User: The target is a DUF4326 domain-containing protein, and the binder is a nanobody.

Target sequence: MTKPARLQLSRAKGFNLQQTSKATNGLSAVNVARPSRFGNPVTKQDFVDLQEIFAEAGLKPIEGTWQEHAVRCFDAWIGGDIDEMGAPPTADEIQRDLQGKNLACWCKPGDPCHADVLLFIANHSSEAKP

Starting design: QVQLVQSGGGLVQAGGSLRLSCAASVRLSISAPLGWYRQAPGKQRELVADIITGTFTYYADSGKGRFTISRDNAKNTVYLQMNRLKPEDTAVYYCHAEIFDINGEEAWGQGTQVTVSS

Backbone model:
């Protein structure tokens, strides 16, 4: 069985997600960038704002990159630990809609990305646990 | 070039425990899946357990309830705790990481022998 992969979206003239996806490994693709319901609601500005709150409170700054922070938050949200971000897609919804599909987002290769979390859950769905 | 260096393993009596470790030579993405596979003589390599970020895990049926995967992102290390070992757990165990660089490459550890005597 072909392993679903993460793809990078592009603004380049002529970019076609489905053609790119099929050329990569023969699978269809789903765009999971915002505003998709599978998008990561955590933004770079959220991280910047939170760092300012920590500084004003005299707290040690959040370590790592905003991309690492965003993925940690996405992970917790999907796992049901963050009510403030609204209801996340469920594991069943992720499996139903994303299993066996390549997942596309804007993240650069090498950067942590919520698509990696979605790929894991979608393709291990009934057994993946928080 | 990413290298995965394994430690742990060896000979243990049935019912015993072992902890396998695997360290990456460079910092891995926190969302890069890490896992353990095993290969017994004459059999195909099979997934034992996978983990992403440190929260979501997967266990193959063969080790479910007995094996625990964990990762320490600060140390770029993944662990497999194996309890109540059985002779059928005898295999070479390999750690695996997805490397999210330009080509979506993978890395494999060198392998470590686990032998469970009855």
């Amino acid at each position: 069985m072909t392993k679903p992969a993460r793809l990078q979206l592009s603004r380049a003239k002529g970019f076609n997600l489905q053609q790119t996806s099929k050329a990569t490994n023969g699978l269809s693709a789903v765009n999971v960038a915002r505003p998709s319901r599978f998008g990561n609601p955590v933004t770079k500005q959220d991280f910047v704002d939170l760092q300012e709150i920590f500084a004003e409170a005299g707290l040690k700054p959040i370590e790592g990159t905003w991309q690492e922070h965003a993925v940690r938050c996405f992970d917790a949200w999907i796992g049901g630990d963050i009510d403030e971000m609204g209801a996340p897609p469920t594991a069943d919804e992720i499996q139903r809609d994303l299993q066996g599909k390549n997942l596309a987002c804007w993240c650069k290769p090498g950067d942590p990305c919520h698509a990696d979390v979605l790929l894991f859950i979608a393709n291990h769905s009934s057994e993946a646990k928080p | 070039q990413v290298q995965l260096v394994q430690s742990g393993g060896g000979l243990v009596q049935a019912g015993g425990s072992l902890r396998l470790s695997c360290a990456a030579s460079v910092r891995l993405s926190i969302s890069a899946p890490l896992g353990w596979y095993r290969q017994a003589p004459g059999k195909q390599r099979e997934l034992v357990a996978d983990i992403i970020t440190g929260t979501f895990t997967y266990y193959a049926d063969s080790g479910k309830g007995r094996f625990t995967i964990s990762r320490d992102n600060a140390k770029n290390t993944v662990y497999l705790q194996m309890n109540r070992l059985k002779p059928e757990d005898t295999a070479v165990y390999y750690c695996h990481a997805e490397i999210f660089d330009i080509n979506g490459e993978e890395a494999w550890g060198q392998g470590t022998q686990v032998t469970v005597s009855s």

How does this design sit on the target?

Advisor: All structures and binding effects here are model predictions, not experimental findings. Residues are numbered sequentially along each chain, without an antibody numbering scheme.

In the binder's CDR1, Arg27 forms a salt bridge with target Glu68, Ile30 lies against the same helix, and Ser31 hydrogen-bonds to target Asp116 and the Cys113 backbone. In CDR2, Thr53 and Thr55 hydrogen-bond to target Asp75, while Ile52 and Phe56 cover a hydrophobic patch around target Phe120. In CDR3, Glu98 pairs with target Lys3, and Phe100 rests on target Asp116.

User: Each round edits the working design, the best so far. Is the nanobody a worse binder after T55V + Y58N?

Advisor: Yes, it is predicted to bind far worse, and the model finds no reliable pose. Valine lacks the hydroxyl that Thr55 offers target Asp75, and asparagine lacks the ring that Tyr58 lays against target His124 and Glu127. Either loss could matter. The starting design stays.

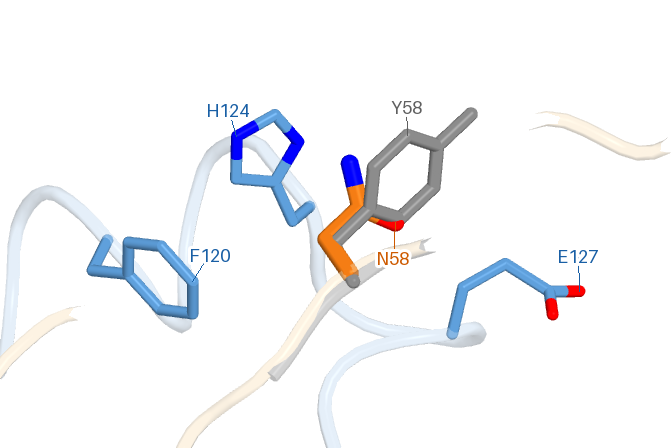
Y58N is overlaid on the earlier pose near target Phe120, His124 and Glu127, with the old side chain gray, the new one orange and target residues blue. Only one of the repeated predictions is pictured each time, with dashes for its possible hydrogen bonds; the discussion ignores those that don't recur across predictions.

User: Give a verdict on I30Y + T55S: tighter, looser or the same?

Advisor: Looser, the model predicts. Tyr30 still touches target Val71 and Arg72 but loses Ile30's contact with Glu68. Ser55 keeps the hydrogen bond to target Asp75 but no longer packs against it or Pro130. Both positions may fit less snugly, and neither edit is kept.

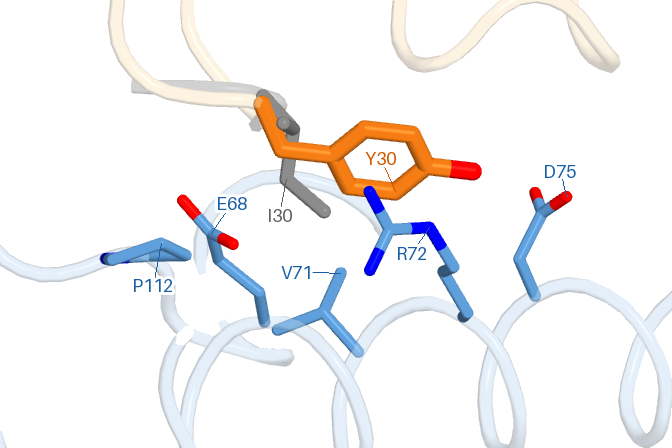
I30Y is shown with target Glu68, Val71 and Arg72.

User: What's the verdict on P33L + F100Y?

Advisor: Favourable: predicted binding improves, and the pose shifts. In CDR1, Pro33 has no steady contact, whereas Leu33 reaches target Phe120, a natural partner for a hydrophobic side chain. Tyr100 keeps Phe100's contact with target Asp116, adds Leu119, and moves its backbone hydrogen bond from Gly110 to Arg6. The extra hydrophobic packing plausibly helps, though the credit can't be divided. Both edits enter the working design.

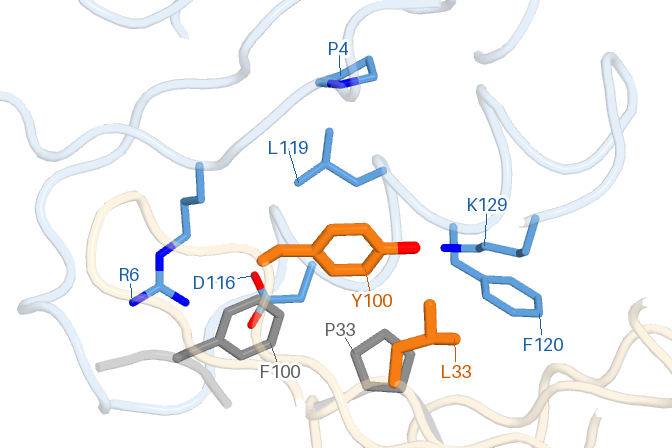
F100Y and P33L are shown near target Arg6, Asp116, Leu119 and Phe120, with the old binder laid onto the new pose.

User: Is D101E bad news for binding?

Advisor: No, the prediction is good news, and the edit is kept. Like Asp101, this CDR3 glutamate forms a salt bridge with target Arg6, touches Pro109 and hydrogen-bonds to the Gly110 backbone. Nearby, binder Tyr100 gains target Phe120, while binder Ile102 gains Ala5 but loses its backbone bond to Arg6. The longer side chain may let the loop settle more comfortably, although the contacts give no clear reason.

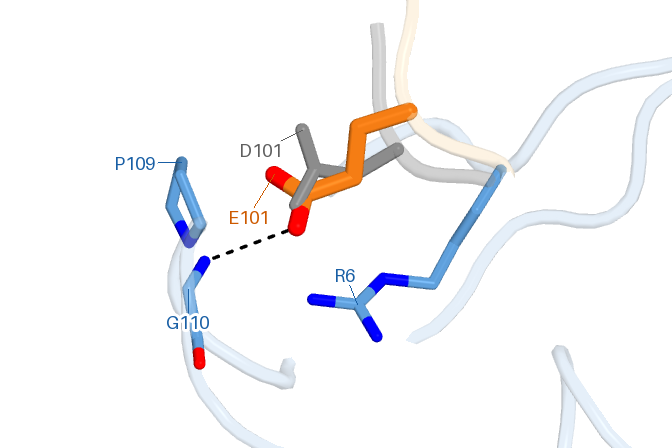
D101E is shown with target Arg6, Pro109 and Gly110.

User: Could I51K + I52V weaken the interaction?

Advisor: Yes, weaker binding is predicted, so both are dropped. Binder position 51 only grazes target Phe120 as either residue. Ile52 packs against target Asp116 and Phe120, while the shorter valine reaches only Phe120. That lost packing is a plausible cause, but the lysine could also contribute.

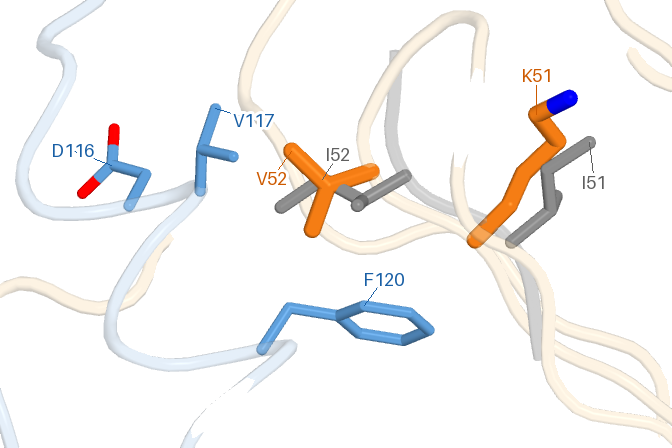
I52V and I51K are shown with target Asp116, Val117 and Phe120.

User: Say whether Y58F + I102D hurts or helps.

Advisor: It hurts badly in the prediction, and is set aside. Phe58 keeps Tyr58's contact with target His124 and adds Glu127. Ile102 nestles against target Ala5 and Thr24, but aspartate merely brushes that area. Binder Tyr100 also loses its backbone bond to target Arg6 and its packing on Asp116 and Leu119. A charge at a site suited to nonpolar packing may be unsettling CDR3, though neither edit is isolated.

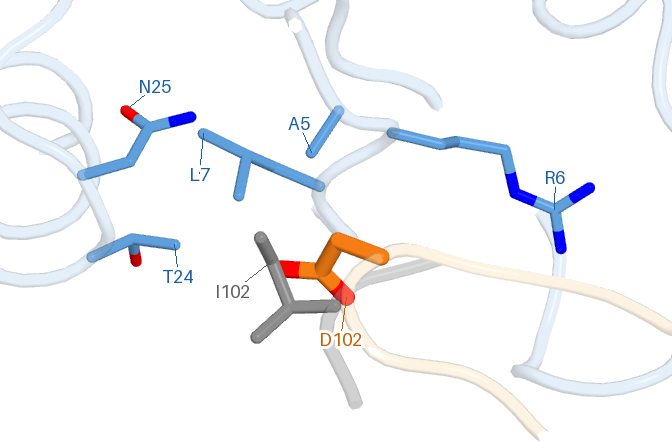
I102D is shown with target Ala5, Arg6, Leu7 and Thr24.

User: Does the nanobody bind worse with S31K + T55H + I102T?

Advisor: Yes, far worse by prediction, with no dependable pose, so the working design stands. The small Ser31 fits against target Pro112 and hydrogen-bonds to Asp116, where lysine may be too long. Histidine could disturb Thr55's bond to target Asp75, and threonine offers less nonpolar surface than Ile102. Any of these could be responsible.

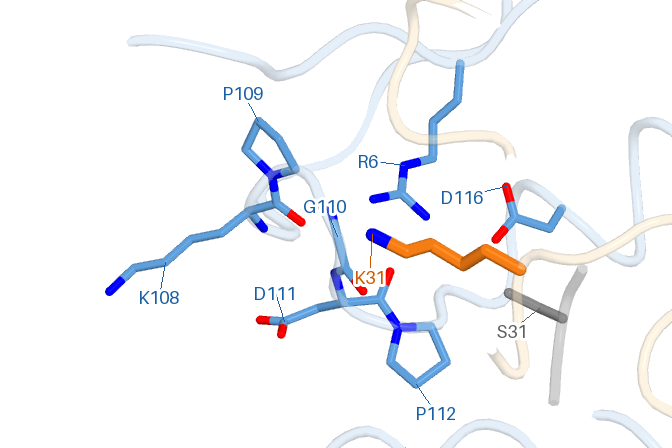
S31K is overlaid on the earlier pose near target Pro112 and Asp116.

User: Tighter, looser or the same with R27D + F56I?

Advisor: Much looser, as modelled, and no trustworthy pose emerges. Aspartate replaces Arg27's salt bridge to target Glu68 with a like charge, even if it might suit nearby Arg72. Isoleucine probably can't match the Phe56 ring, which spans target Asp75, Ile78, Val117, Phe120 and Ile121. Neither edit is kept.

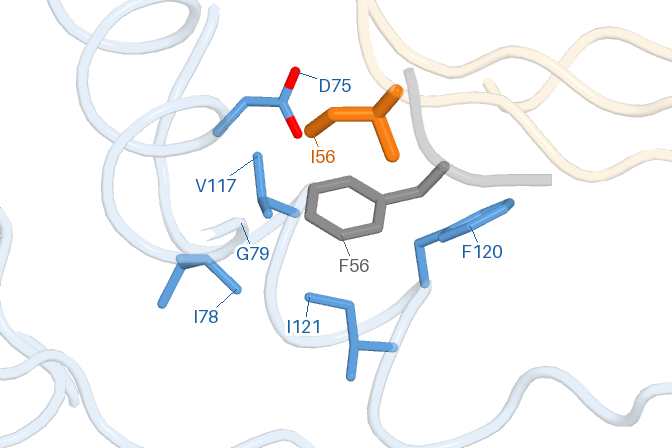
F56I is shown with target Ile78, Val117, Phe120 and Ile121.

User: And the verdict on T53G?

Advisor: Unfavourable, with weaker predicted binding. Thr53 both packs against target Asp75 and hydrogen-bonds to it, while glycine hardly reaches it. The backbone of binder Gly54 and Thr55 picks up hydrogen bonds to Asp75, but these apparently don't compensate. Thr53 stays.

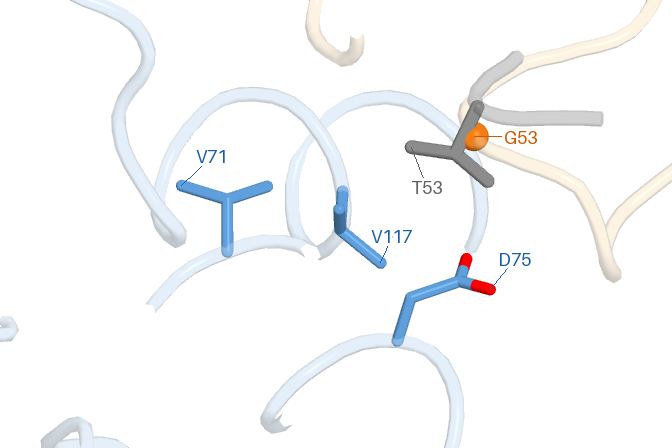
T53G is shown with target Val71, Asp75 and Val117.

User: Does T53H + Y58F spell bad news?

Advisor: Yes, binding is predicted to weaken, so neither is adopted. His53 keeps the bond to target Asp75, adds one to Asp116 and touches Val71. Phe58 adds target Phe120 to its His124 contact. However, binder Ile30 loses target Glu68 and Val71, and binder Ser31 loses Pro112. The larger histidine may be crowding CDR1, which would make its new contacts a poor trade.

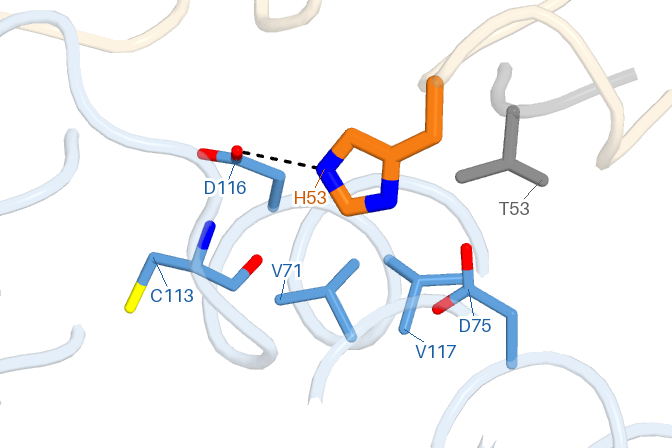
T53H is shown with target Val71, Asp75 and Asp116.

User: Might N103G weaken the interaction?

Advisor: Unlikely; predicted binding stays about the same. Neither asparagine nor glycine at this CDR3 position makes steady contact with the target, so there seems little to lose. The working design keeps Asn103.

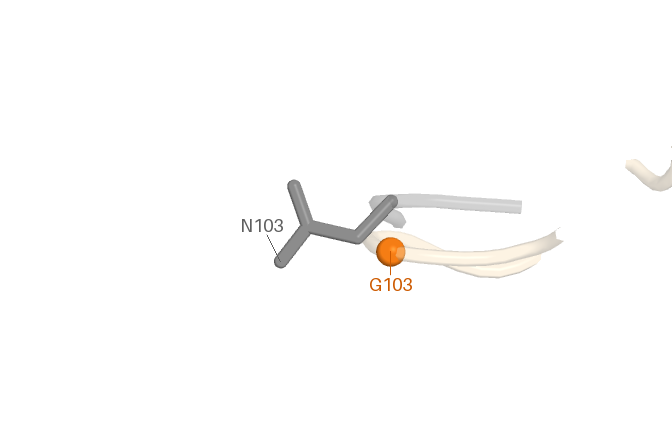
N103G is shown with no target residue close enough to draw.

User: Does S31R + T55S + Y58F help or hurt?

Advisor: It hurts greatly in the model, which cannot place the binder with confidence. Arginine might seem a good partner for target Asp116, but like lysine it may not fit where Ser31 sits. Ser55 also gives up threonine's methyl group beside target Asp75, and Phe58 drops a hydroxyl near His124. The blame can't be assigned, and none is kept.

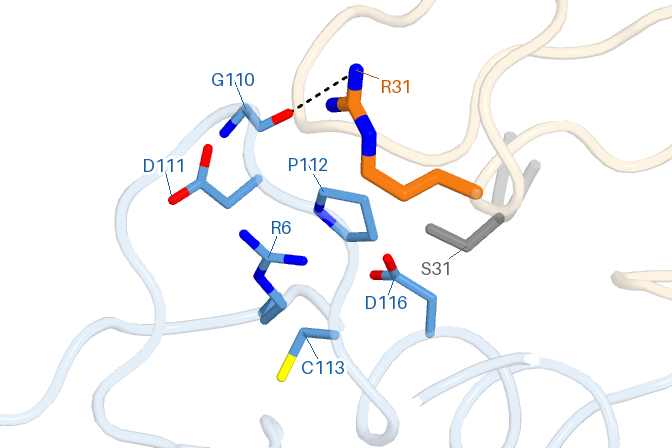
S31R is shown with target Pro112, Cys113 and Asp116.

User: Is it a worse binder after I52M?

Advisor: Yes, it is predicted to be far worse, so Ile52 stays. Methionine touches the same target residues, Asp116 and Phe120, so the contacts don't explain the drop. Together with the valine variant, this suggests that isoleucine's particular length and branching matter.

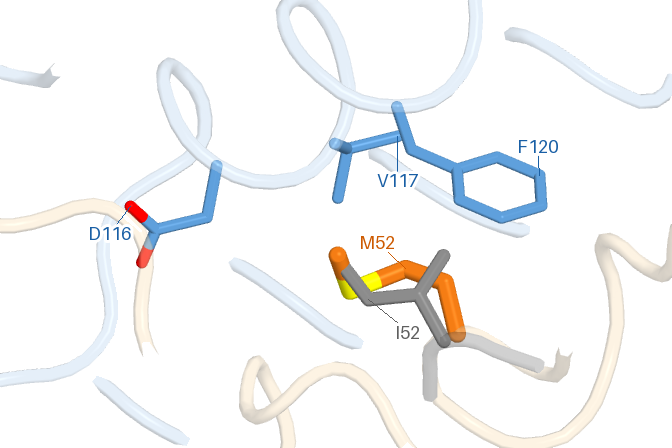
I52M is shown with target Asp116, Val117 and Phe120.

User: Your verdict on G54E + Y58A + I99L: tighter, looser or the same?

Advisor: Tighter, by prediction, and all three join the working design. Binder positions 54 and 99 make no steady target contact before or after. Tyr58 packs only on target His124, whereas Ala58 meets Phe120, His124 and Glu127, perhaps because a small side chain lets the binder draw closer. Binder Ile102 also regains its backbone bond to target Arg6. The other two edits could act through loop shape, so alanine can't take sole credit.

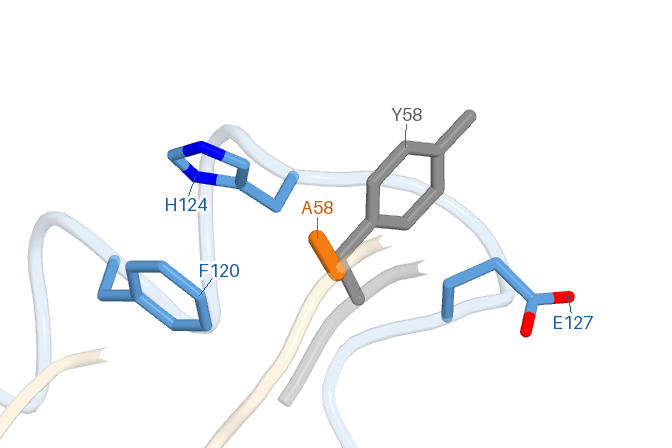
Y58A is shown with target Phe120, His124 and Glu127.

User: What's the verdict on E98Y?

Advisor: Unfavourable: computed binding weakens, and Glu98 stays. Tyrosine packs against target Lys3 but cannot reproduce the glutamate's salt bridge, and binder Tyr100 loses its own contact with Lys3. Charge pairing seems more useful here than bulk.

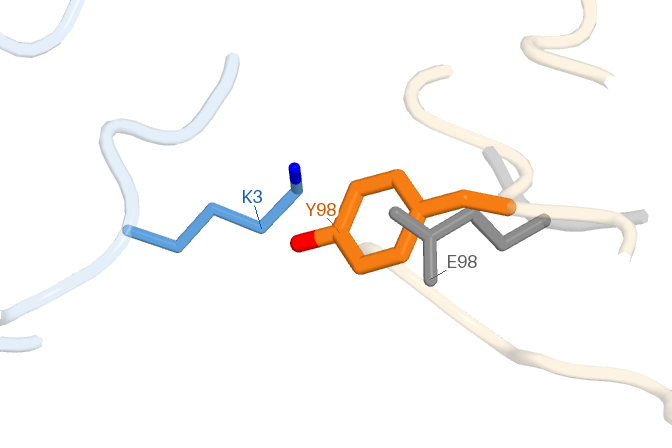
E98Y is shown with target Lys3.

User: Is A58P bad news?

Advisor: Yes, the predicted loss is large, and the edit is dropped. Proline keeps alanine's contacts with target Phe120 and His124 and exchanges Glu127 for Ala128, while binder Phe56 loses target Val117. These changes look modest for such a drop. Proline's rigid ring and missing backbone NH may distort this stretch of CDR2.

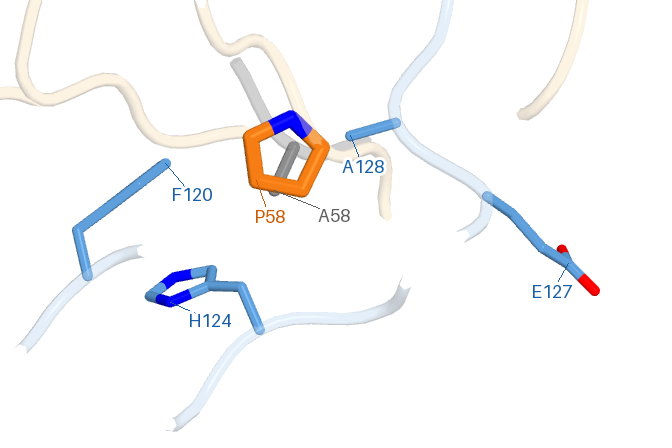
A58P is shown with target Phe120, His124, Glu127 and Ala128.

User: Which design comes out best overall?

Advisor: The one carrying P33L + G54E + Y58A + I99L + F100Y + D101E. It is predicted to bind far better than the starting design, and its interface is modelled with confidence.

Final design: QVQLVQSGGGLVQAGGSLRLSCAASVRLSISALLGWYRQAPGKQRELVADIITETFTAYADSGKGRFTISRDNAKNTVYLQMNRLKPEDTAVYYCHAELYEINGEEAWGQGTQVTVSS

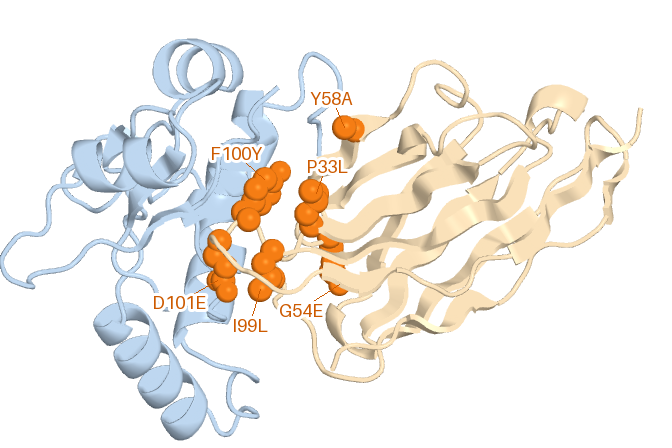
The whole final complex is shown with the target pale blue, the binder pale orange and side chains that differ from the start as orange spheres.

User: So what does this target want from a binder?

Advisor: The predictions favor close hydrophobic packing around target Phe120, supplied by binder Leu33, Ile52, the aromatic Phe56 and Tyr100, with a small Ala58 alongside. They favor compact hydroxyl side chains at the neighbouring acids: Thr53 and Thr55 for target Asp75, and Ser31 for target Asp116.

Around that core, the favored design pairs opposite charges: binder Arg27 with target Glu68, Glu98 with target Lys3, and Glu101 with target Arg6. It also keeps nonpolar isoleucines at binder positions 30 and 102.

The single edits argue most clearly against methionine at 52, proline at 58, glycine at 53 and tyrosine at 98. Long basic residues at 31, aspartate at 27 or 102, and replacements for Thr55 or Phe56 also look risky, though they appear only in combination with other edits.